# An antibody Fv against a bacterial MobA-like NTP transferase domain-containing protein

A phenylalanine on a loop, flanked by glycines and close to a tryptophan, marked the site on this bacterial MobA-like NTP transferase domain-containing protein. All structures and effects described here were computed predictions, not measurements.

Target: MTNIPHVLLAAGNSTRMGQPKQLLRWSNKSLIQFQVETILPTTEKLYVILGAYAELIQPLLKNYEVELIQFDEWEKGMGNSLAYGIQQILYSNPTIEGILISLIDQPLVATSHYLNMRATFKKGNNQIIASESGFGWSGVPALFDSYYFDELQKLSGEGGAKLILKKNEADSILINAGNTLIDMDTPEVYRKLLKKFSPQS

Starting Fv: VH: QLQLQESGPGLVKPSETLTLTCTVSGGSDDDDEYFDVWIRQPPGKGLEWIGHIYLEDKKYYNPSLKSRVTVSVDTSKNQFSLKLNSVAATDTALYYCARLISNENNQQTTIWGQGTLVTVSS VL: QSALTQPASVSGSPGQSITISCTGTSSNIGSGNSVSWYQQHPGKAPELMIYKVSKRPSGVSDRFSGSKSGNTASLTISGLQAEDEADYYCSSISSDIILVFGGGTKLTVL

Predicted structure:
């Protein structure tokens, strides 16, 4: 039994997309439902951090085994939303050994990638397991050992977990995600990715 | 076979705007991760990155040029473009477009255009 | 001004090994495994010799090898040959997904 919840960050307002990206059609479901279904087989606990569109999203998630965390001050930035969610999770669950963090913005990350990250993790070794692109740059999704929880709870601004990843890059373990780390931030990218990576019927 | 070809003026007057277009032809793999890149090389000097577009979406610029440079993509024409405002003699260079590619097997290739010389002269 | 620092020139004799350094920051070379090396002969476009720190594209001689330690990447050319005389550029992709290039190193084969 691993005590490593997954945290999906879905709090933003999707300014460049022009509509709530969490609600975009993806296959026969919303994007957030699709991502929840991708993640659930990999973890015993899934937390979803909501913000800008919480009232619209909550009904879509009622029938999933997920815990919802609403952050009303989401405009402060991704770092603040993530810090708030981590604080709530740790207050309720002090024995957590690690936290896997992913973003709604990365719709192509597969179930197998999350499983590979978890299989690589060794608790109590101050590890960060990060995702590596086909070009070798790295970032989220990332799995953080409990050693990093104090830093995660203090995040602020726009960068999210990037500062922690940068500080610890020499000791991070990289799991190749190839071309699945593509950020979906605009309608143009949404249409491109939907055509390539979703069933068309 | 994927090919890149630069087009645009070879001579531009100081203070004017340089516009270059890169046409991408041939087949590409829809599963590729790639950057579309503008790079220049002043006579007798090294390569200088100008800007790039990641997967036809996010645009990134060399901080030293950011106030004057714009890159753009037109997916309907398979083209990406460079605009450099307020050019000076120091902008005289050989301009390359390039596509940096990583395939689904994490093997990389780079395709360069042949380069186009742009001279800034009154 | 280049984001990555390379020596302006290096030289070696045929058959020797030489190493070209490329120093950046924790945000470009130090993060991930995105270092690439390009060879450029006069009048030609650059050619990819090494990617992801140490991998060679198909067709590139195993005399070319790459490595990194901390914020410094290295290209090593063993068994130096006359045709290796060229300009060599390192590049990387930062953790902010910014592509950067080194200033270049002129390799002379004596």
């Amino acid at each position: 039994m691993t005590n490593i919840p997954h945290v999906l960050l879905a709090a933003g307002n999707s300014t460049r997309m022009g509509q709530p990206k969490q609600l975009l059609r993806w296959s026969n479901k919303s994007l957030i439902q699709f991502q929840v279904e991708t993640i659930l087989p990999t973890t015993e606990k899934l937390y979803v951090i909501l913000g800008a569109y919480a009232e619209l999203i909550q009904p879509l998630l009622k029938n999933y085994e997920v815990e919802l965390i609403q952050f009303d001050e989401w405009e402060k930035g991704m770092g603040n939303s993530l810090a708030y969610g981590i604080q709530q999770i740790l207050y309720s669950n002090p024995t957590i050994e690690g936290i896997l963090i992913s973003l709604i913005d990365q719709p192509l990350v597969a179930t197998s990638h999350y499983l590979n990250m978890r299989a690589t993790f060794k608790k109590g070794n101050n590890q960060i397991i990060a995702s590596e692109s086909g070009f070798g740059w790295s970032g989220v999704p990332a799995l953080f050992d409990s050693y990093y929880f104090d830093e995660l709870q203090k995040l602020s601004g726009e960068g999210g977990a990037k500062l922690i990843l940068k500080k610890n890059e020499a000791d991070s373990i990289l799991i190749n995600a190839g071309n699945t780390l593509i950020d979906m931030d605009t309608p143009e990218v949404y249409r491109k990715l939907l055509k390539k990576f979703s069933p068309q019927s | 076979q994927l090919q890149l070809q630069e087009s645009g003026p070879g001579l531009v007057k100081p203070s004017e705007t340089l516009t270059l277009t890169c046409t991408v032809s041939g087949g590409s793999d829809d599963d590729d991760e790639y950057f579309d890149v503008w790079i220049r090389q002043p006579p007798g000097k090294g390569l200088e990155w100008i800007g790039h577009i990641y997967l036809e979406d996010k645009k990134y610029y060399n901080p030293s040029l950011k106030s004057r440079v714009t890159v753009s993509v037109d997916t309907s024409k398979n083209q990406f473009s460079l605009k450099l405002n307020s050019v000076a003699a120091t902008d005289t260079a050989l301009y390359y477009c390039a596509r940096l590619i990583s395939n689904e097997n994490n093997q990389q290739t780079t395709i360069w255009g042949q380069g186009t010389l742009v001279t800034v002269s009154s | 001004q280049s984001a990555l620092t390379q020596p302006a020139s290096v030289s070696g004799s045929p058959g020797q090994s030489i190493t070209i350094s490329c120093t950046g920051t924790s945000s470009n070379i130090g993060s991930g495994n995105s270092v690439s090396w390009y060879q450029q002969h006069p009048g030609k476009a650059p050619e990819l010799m090494i990617y992801k720190v140490s991998k060679r594209p198909s067709g590139v001689s195993d005399r070319f090898s790459g490595s990194k330690s901390g914020n410094t990447a290295s290209l090593t050319i063993s068994g130096l040959q006359a045709e290796d005389e060229a300009d060599y550029y390192c590049s990387s992709i930062s953790s902010d997904i910014i592509l950067v290039f080194g200033g270049g190193t002129k390799l002379t084969v004596l």

Numbering is sequential along each chain. Binder residues are labelled heavy-chain or light-chain; all others belong to the target. The parent sequence was always the best design so far.

## Heavy-chain phenylalanine 35 to arginine

This CDR-H1 ring rested against the target's Phe135. For arginine, the predicted binding verdict was strongly unfavorable. No reliable complex emerged, probably because a charge suited this aromatic surface poorly.

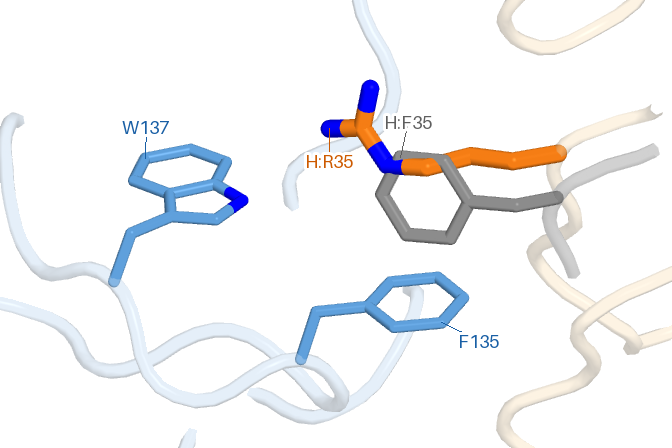
Heavy-chain phenylalanine 35 (gray) to arginine (orange), with target Phe135 and Trp137 (blue). Throughout, dashed lines are the polar contacts of just the one model drawn; the text counts only contacts that most of the models share.

## Light-chain glycine 32 to serine

This CDR-L1 glycine grazed Gly136 and Leu174. Against the parent sequence, the serine design roughly tied on predicted affinity and was not kept. Its new hydrogen bond to the Gly136 backbone may only have replaced one to water.

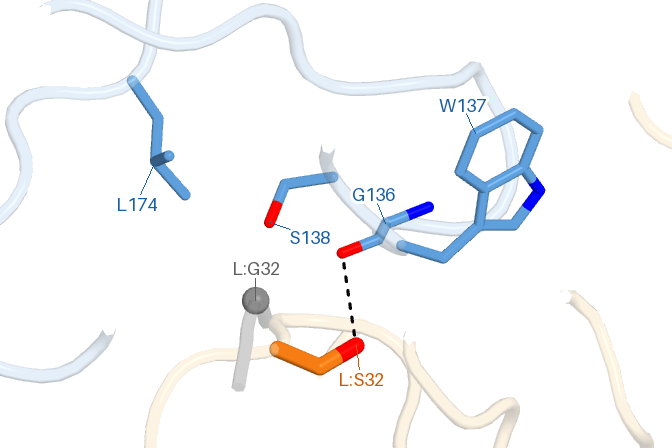
Light-chain glycine 32 to serine, with target Gly136 and Leu174.

## Heavy-chain glutamate 33 to serine

In CDR-H1, the glutamate hydrogen-bonded to the Gly134 backbone and lay against Phe135 and Asn179. Where serine replaced it, predicted affinity fell. Serine kept only the Asn179 contact, and heavy-chain Leu100 also left Phe135. New backbone hydrogen bonds elsewhere apparently could not offset the poorer coverage of that ring.

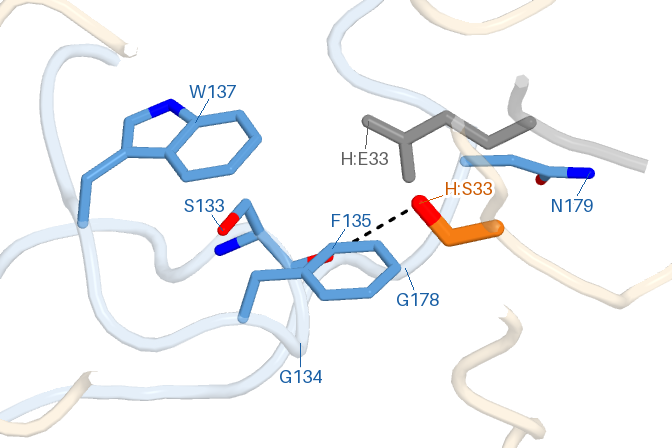
Heavy-chain glutamate 33 to serine, with target Gly134, Phe135 and Asn179.

## Heavy-chain glutamate 33 to leucine and lysine 58 to aspartate; light-chain asparagine 33 to glutamine

The glutamate held the Phe135 loop, the CDR-H2 lysine paired with Asp183 and Asp185, and the CDR-L1 asparagine hydrogen-bonded to Glu132 and Gly136. Carrying all three substitutions, the modelled complex appeared far less stable than its parent. It had no dependable pose. Repulsion between aspartates was a plausible cause, though never isolated.

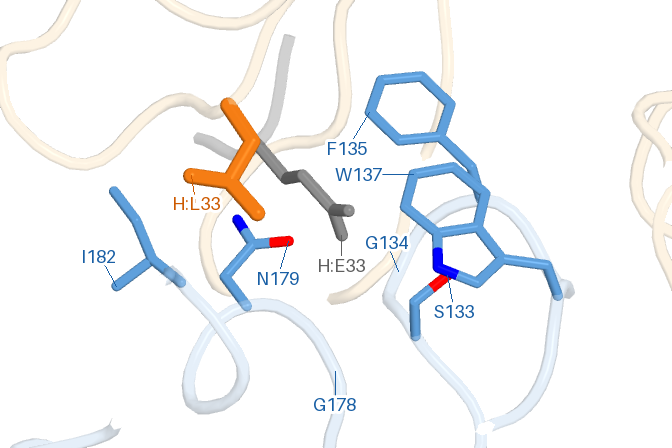
Heavy-chain glutamate 33 to leucine, with target Gly134, Phe135 and Asn179.

## Heavy-chain serine 102 to proline; light-chain serine 31 to arginine and glycine 32 to asparagine

The heavy-chain serine, in CDR-H3, hydrogen-bonded to Gly134 and touched Phe135. The light-chain serine met Glu169, and the glycine grazed Gly136. With these substitutions, the complex was predicted to be less stable. Arginine gained a hydrogen bond to Ser172 and asparagine bonded to Ser138, but heavy-chain positions 102 and 33 both lost their bonds to Gly134. Proline, which cannot donate a hydrogen bond, may have contributed.

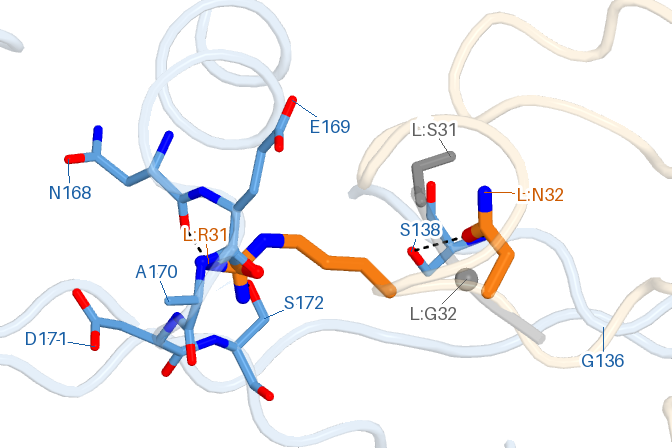
Light-chain serine 31 to arginine and glycine 32 to asparagine, with target Ser138, Glu169 and Ser172.

## Light-chain serine 26 to arginine

This CDR-L1 serine scarcely reached Glu169. For arginine, the computed binding verdict was neutral, and the starting sequence remained the parent. A new contact with Ala170 was perhaps offset by the loss of the salt bridge between light-chain Lys52 and Glu132.

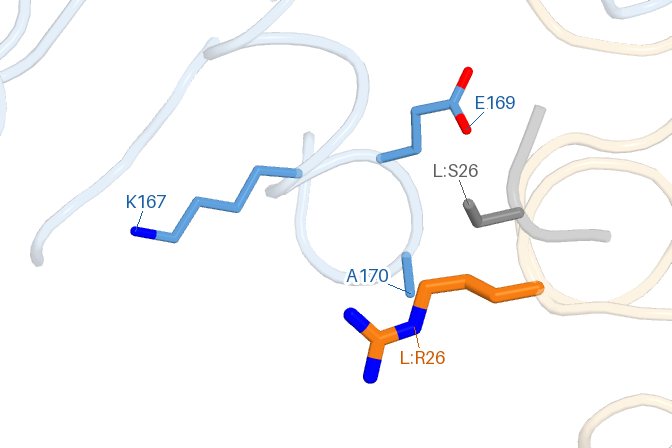
Light-chain serine 26 to arginine, with target Glu169 and Ala170.

## Light-chain serine 95 to phenylalanine

This CDR-L3 serine only brushed Lys166. Against the parent sequence, the phenylalanine design won on predicted affinity and was carried forward. The ring lay along Leu165, Lys166 and Glu169, probably burying the nonpolar parts of these helical side chains. Heavy-chain Asp31 also gained a salt bridge to Lys196.

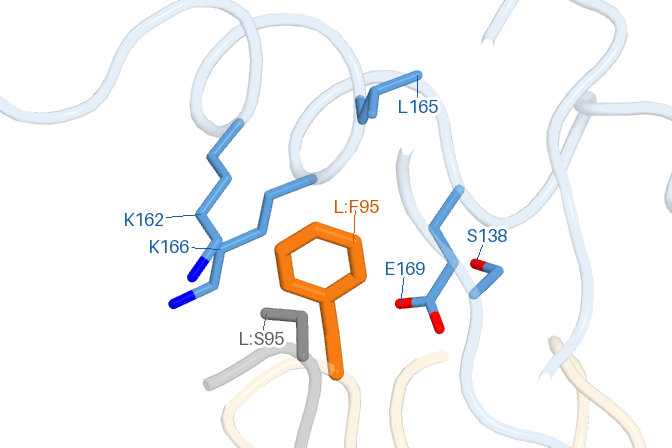
Light-chain serine 95 to phenylalanine, with target Leu165, Lys166 and Glu169.

## Heavy-chain glutamate 33 to aspartate

The glutamate bonded to Gly134 and touched Phe135, Asn179 and Ile182. Where aspartate replaced it, predicted affinity was about preserved, and the parent sequence stood. Like serine, aspartate lost the Gly134 bond, but it still touched Phe135, suggesting that this packing or the negative charge mattered more.

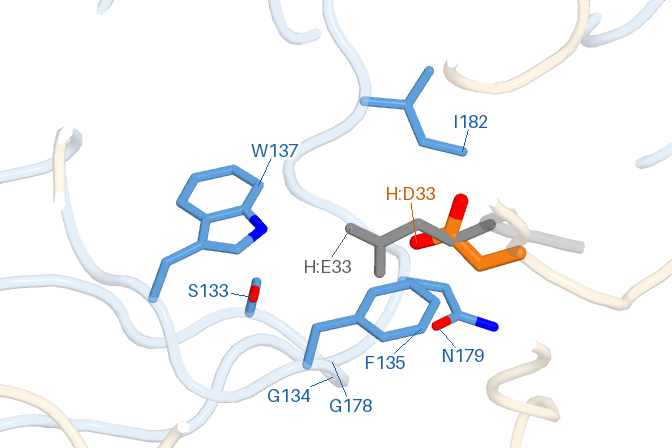
Heavy-chain glutamate 33 to aspartate, with target Gly134, Phe135 and Asn179.

## Heavy-chain leucine 55 to isoleucine and glutamine 108 to tyrosine; light-chain asparagine 33 to valine

The CDR-H2 leucine touched Ile182, the CDR-H3 glutamine engaged Gly134 and Phe135, and the asparagine bonded to Glu132 and Gly136. Carrying these substitutions, the modelled complex appeared about as stable as its parent, which was retained. Isoleucine still met Ile182, tyrosine added a hydrogen bond to the Phe135 backbone, and valine gave up the asparagine's bonds. Gains and losses may have cancelled.

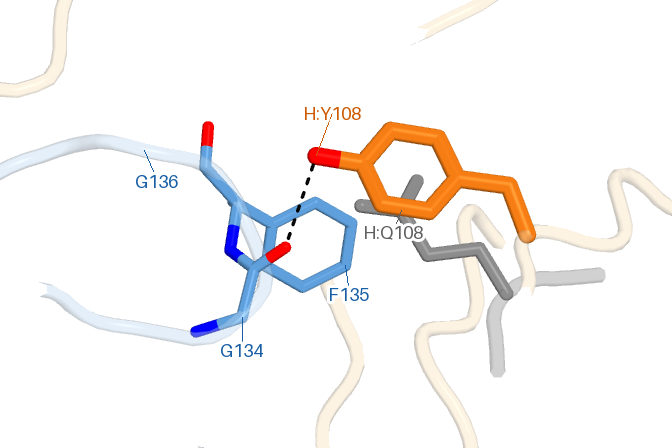
Heavy-chain glutamine 108 to tyrosine, with target Gly134, Phe135 and Gly136.

## Heavy-chain phenylalanine 35 to leucine

The binder's ring leaned on Phe135 alone. Once the binder acquired leucine, the complex was predicted to be more stable, and this became the parent sequence. Leucine reached both Phe135 and Trp137, while some polar contacts elsewhere disappeared. A smaller, branched hydrophobe probably fitted the aromatic pair better.

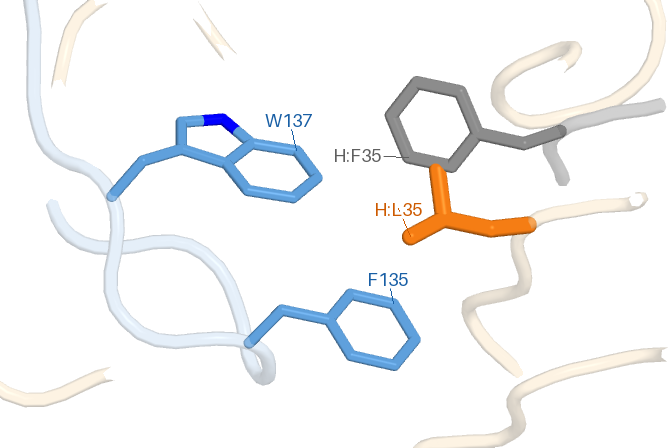
Heavy-chain phenylalanine 35 to leucine, with target Phe135 and Trp137.

## Heavy-chain aspartate 31 to asparagine

This CDR-H1 residue hydrogen-bonded to Asn179 through its own backbone. For asparagine, the predicted binding verdict was neutral, and the substitution was dropped. The bond persisted, presumably because it needed no side-chain charge.

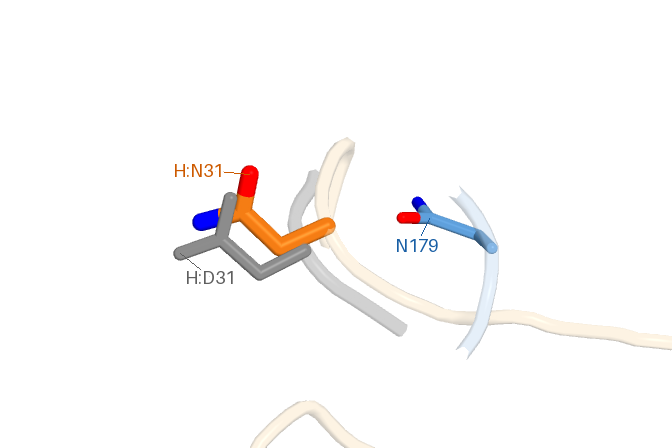
Heavy-chain aspartate 31 to asparagine, with target Asn179.

## Heavy-chain glutamate 33 to aspartate and tyrosine 54 to glutamine; light-chain serine 94 to aspartate

The glutamate spanned the Phe135 and Asn179 regions. The CDR-H2 tyrosine rested on Trp137, which the CDR-L3 serine only skimmed. Against the parent sequence, this design won on predicted affinity, and all three substitutions were kept. Heavy-chain Asp33 met Phe135, Asn179 and Ile182, glutamine stayed on Trp137, and light-chain Asp94 remained peripheral. The benefit may have been indirect, since heavy-chain Asp57 gained a salt bridge to Arg16 and heavy-chain Ser102 bonded to Asn179. No single substitution could be credited.

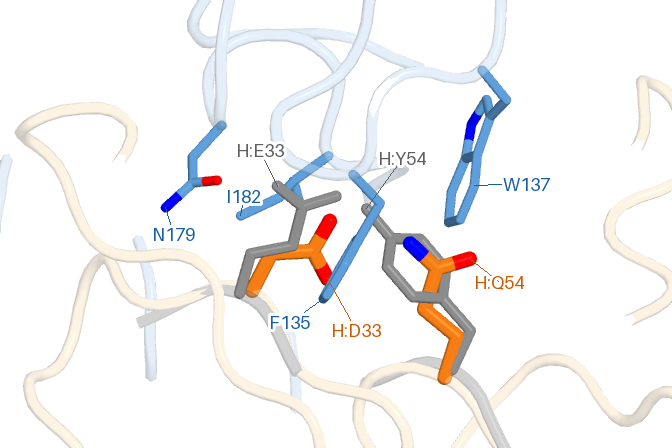
Heavy-chain glutamate 33 to aspartate and tyrosine 54 to glutamine, the old binder overlaid on the new pose, with target Phe135, Trp137, Asn179 and Ile182.

## Heavy-chain aspartate 29 to threonine and leucine 35 to glutamate; light-chain glycine 30 to alanine

The leucine contacted Phe135 and Trp137, whereas the CDR-H1 aspartate merely grazed Lys192, and the CDR-L1 glycine Ala170. Where these substitutions were made, predicted affinity fell steeply. Threonine and alanine made little or no contact, and both the glutamate and heavy-chain Gln54 lost Trp137. Charge at heavy-chain position 35 was the likeliest cause, echoing arginine, although glutamate was not tested alone.

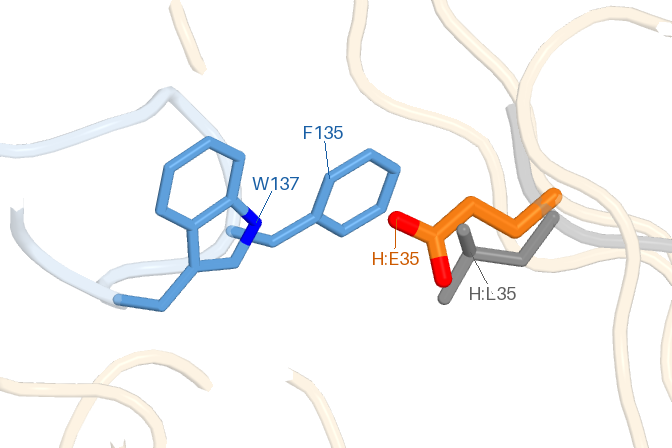
Heavy-chain leucine 35 to glutamate, with target Phe135 and Trp137.

## Heavy-chain tyrosine 34 to phenylalanine

This CDR-H1 tyrosine now made only glancing contact with Phe135 and Lys192. Carrying phenylalanine, the modelled complex appeared about as stable as its parent, which was kept. The ring still skimmed Phe135, so the hydroxyl probably contributed little.

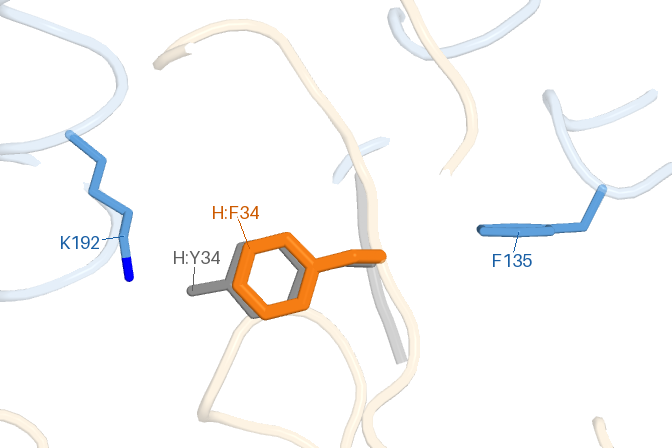
Heavy-chain tyrosine 34 to phenylalanine, with target Phe135 and Lys192.

## The resulting Fv

The best design combined heavy-chain Asp33, Leu35 and Gln54 with light-chain Asp94 and Phe95. Its interface was confidently modelled, and its predicted binding was far better than that of the starting Fv.

Final Fv: VH: QLQLQESGPGLVKPSETLTLTCTVSGGSDDDDDYLDVWIRQPPGKGLEWIGHIQLEDKKYYNPSLKSRVTVSVDTSKNQFSLKLNSVAATDTALYYCARLISNENNQQTTIWGQGTLVTVSS VL: QSALTQPASVSGSPGQSITISCTGTSSNIGSGNSVSWYQQHPGKAPELMIYKVSKRPSGVSDRFSGSKSGNTASLTISGLQAEDEADYYCSSIDFDIILVFGGGTKLTVL

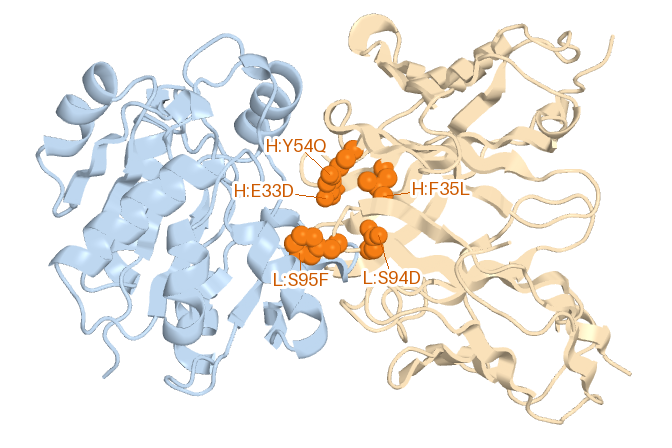
The final complex, with the target pale blue, the binder pale orange and the substituted side chains as orange spheres.

The predictions favored enclosing the target's Phe135 and Trp137, with a compact hydrophobe at heavy-chain 35 and an acidic residue reaching Phe135 at heavy-chain 33. They also favored an aromatic ring at light-chain 95, against the Leu165 helix. Around this core, the best model had heavy-chain Asp57 and Lys58 facing opposite charges, and heavy-chain Ser102 and Gln108 hydrogen-bonding to Asn179 and Gly134 respectively.

Extra polar contacts at the rim brought no predicted gain by themselves. The predictions disfavored charge at heavy-chain 35 and serine at heavy-chain 33. Less certainly, since each was tried only in combination, they argued against charge reversal at heavy-chain 58 and proline at heavy-chain 102.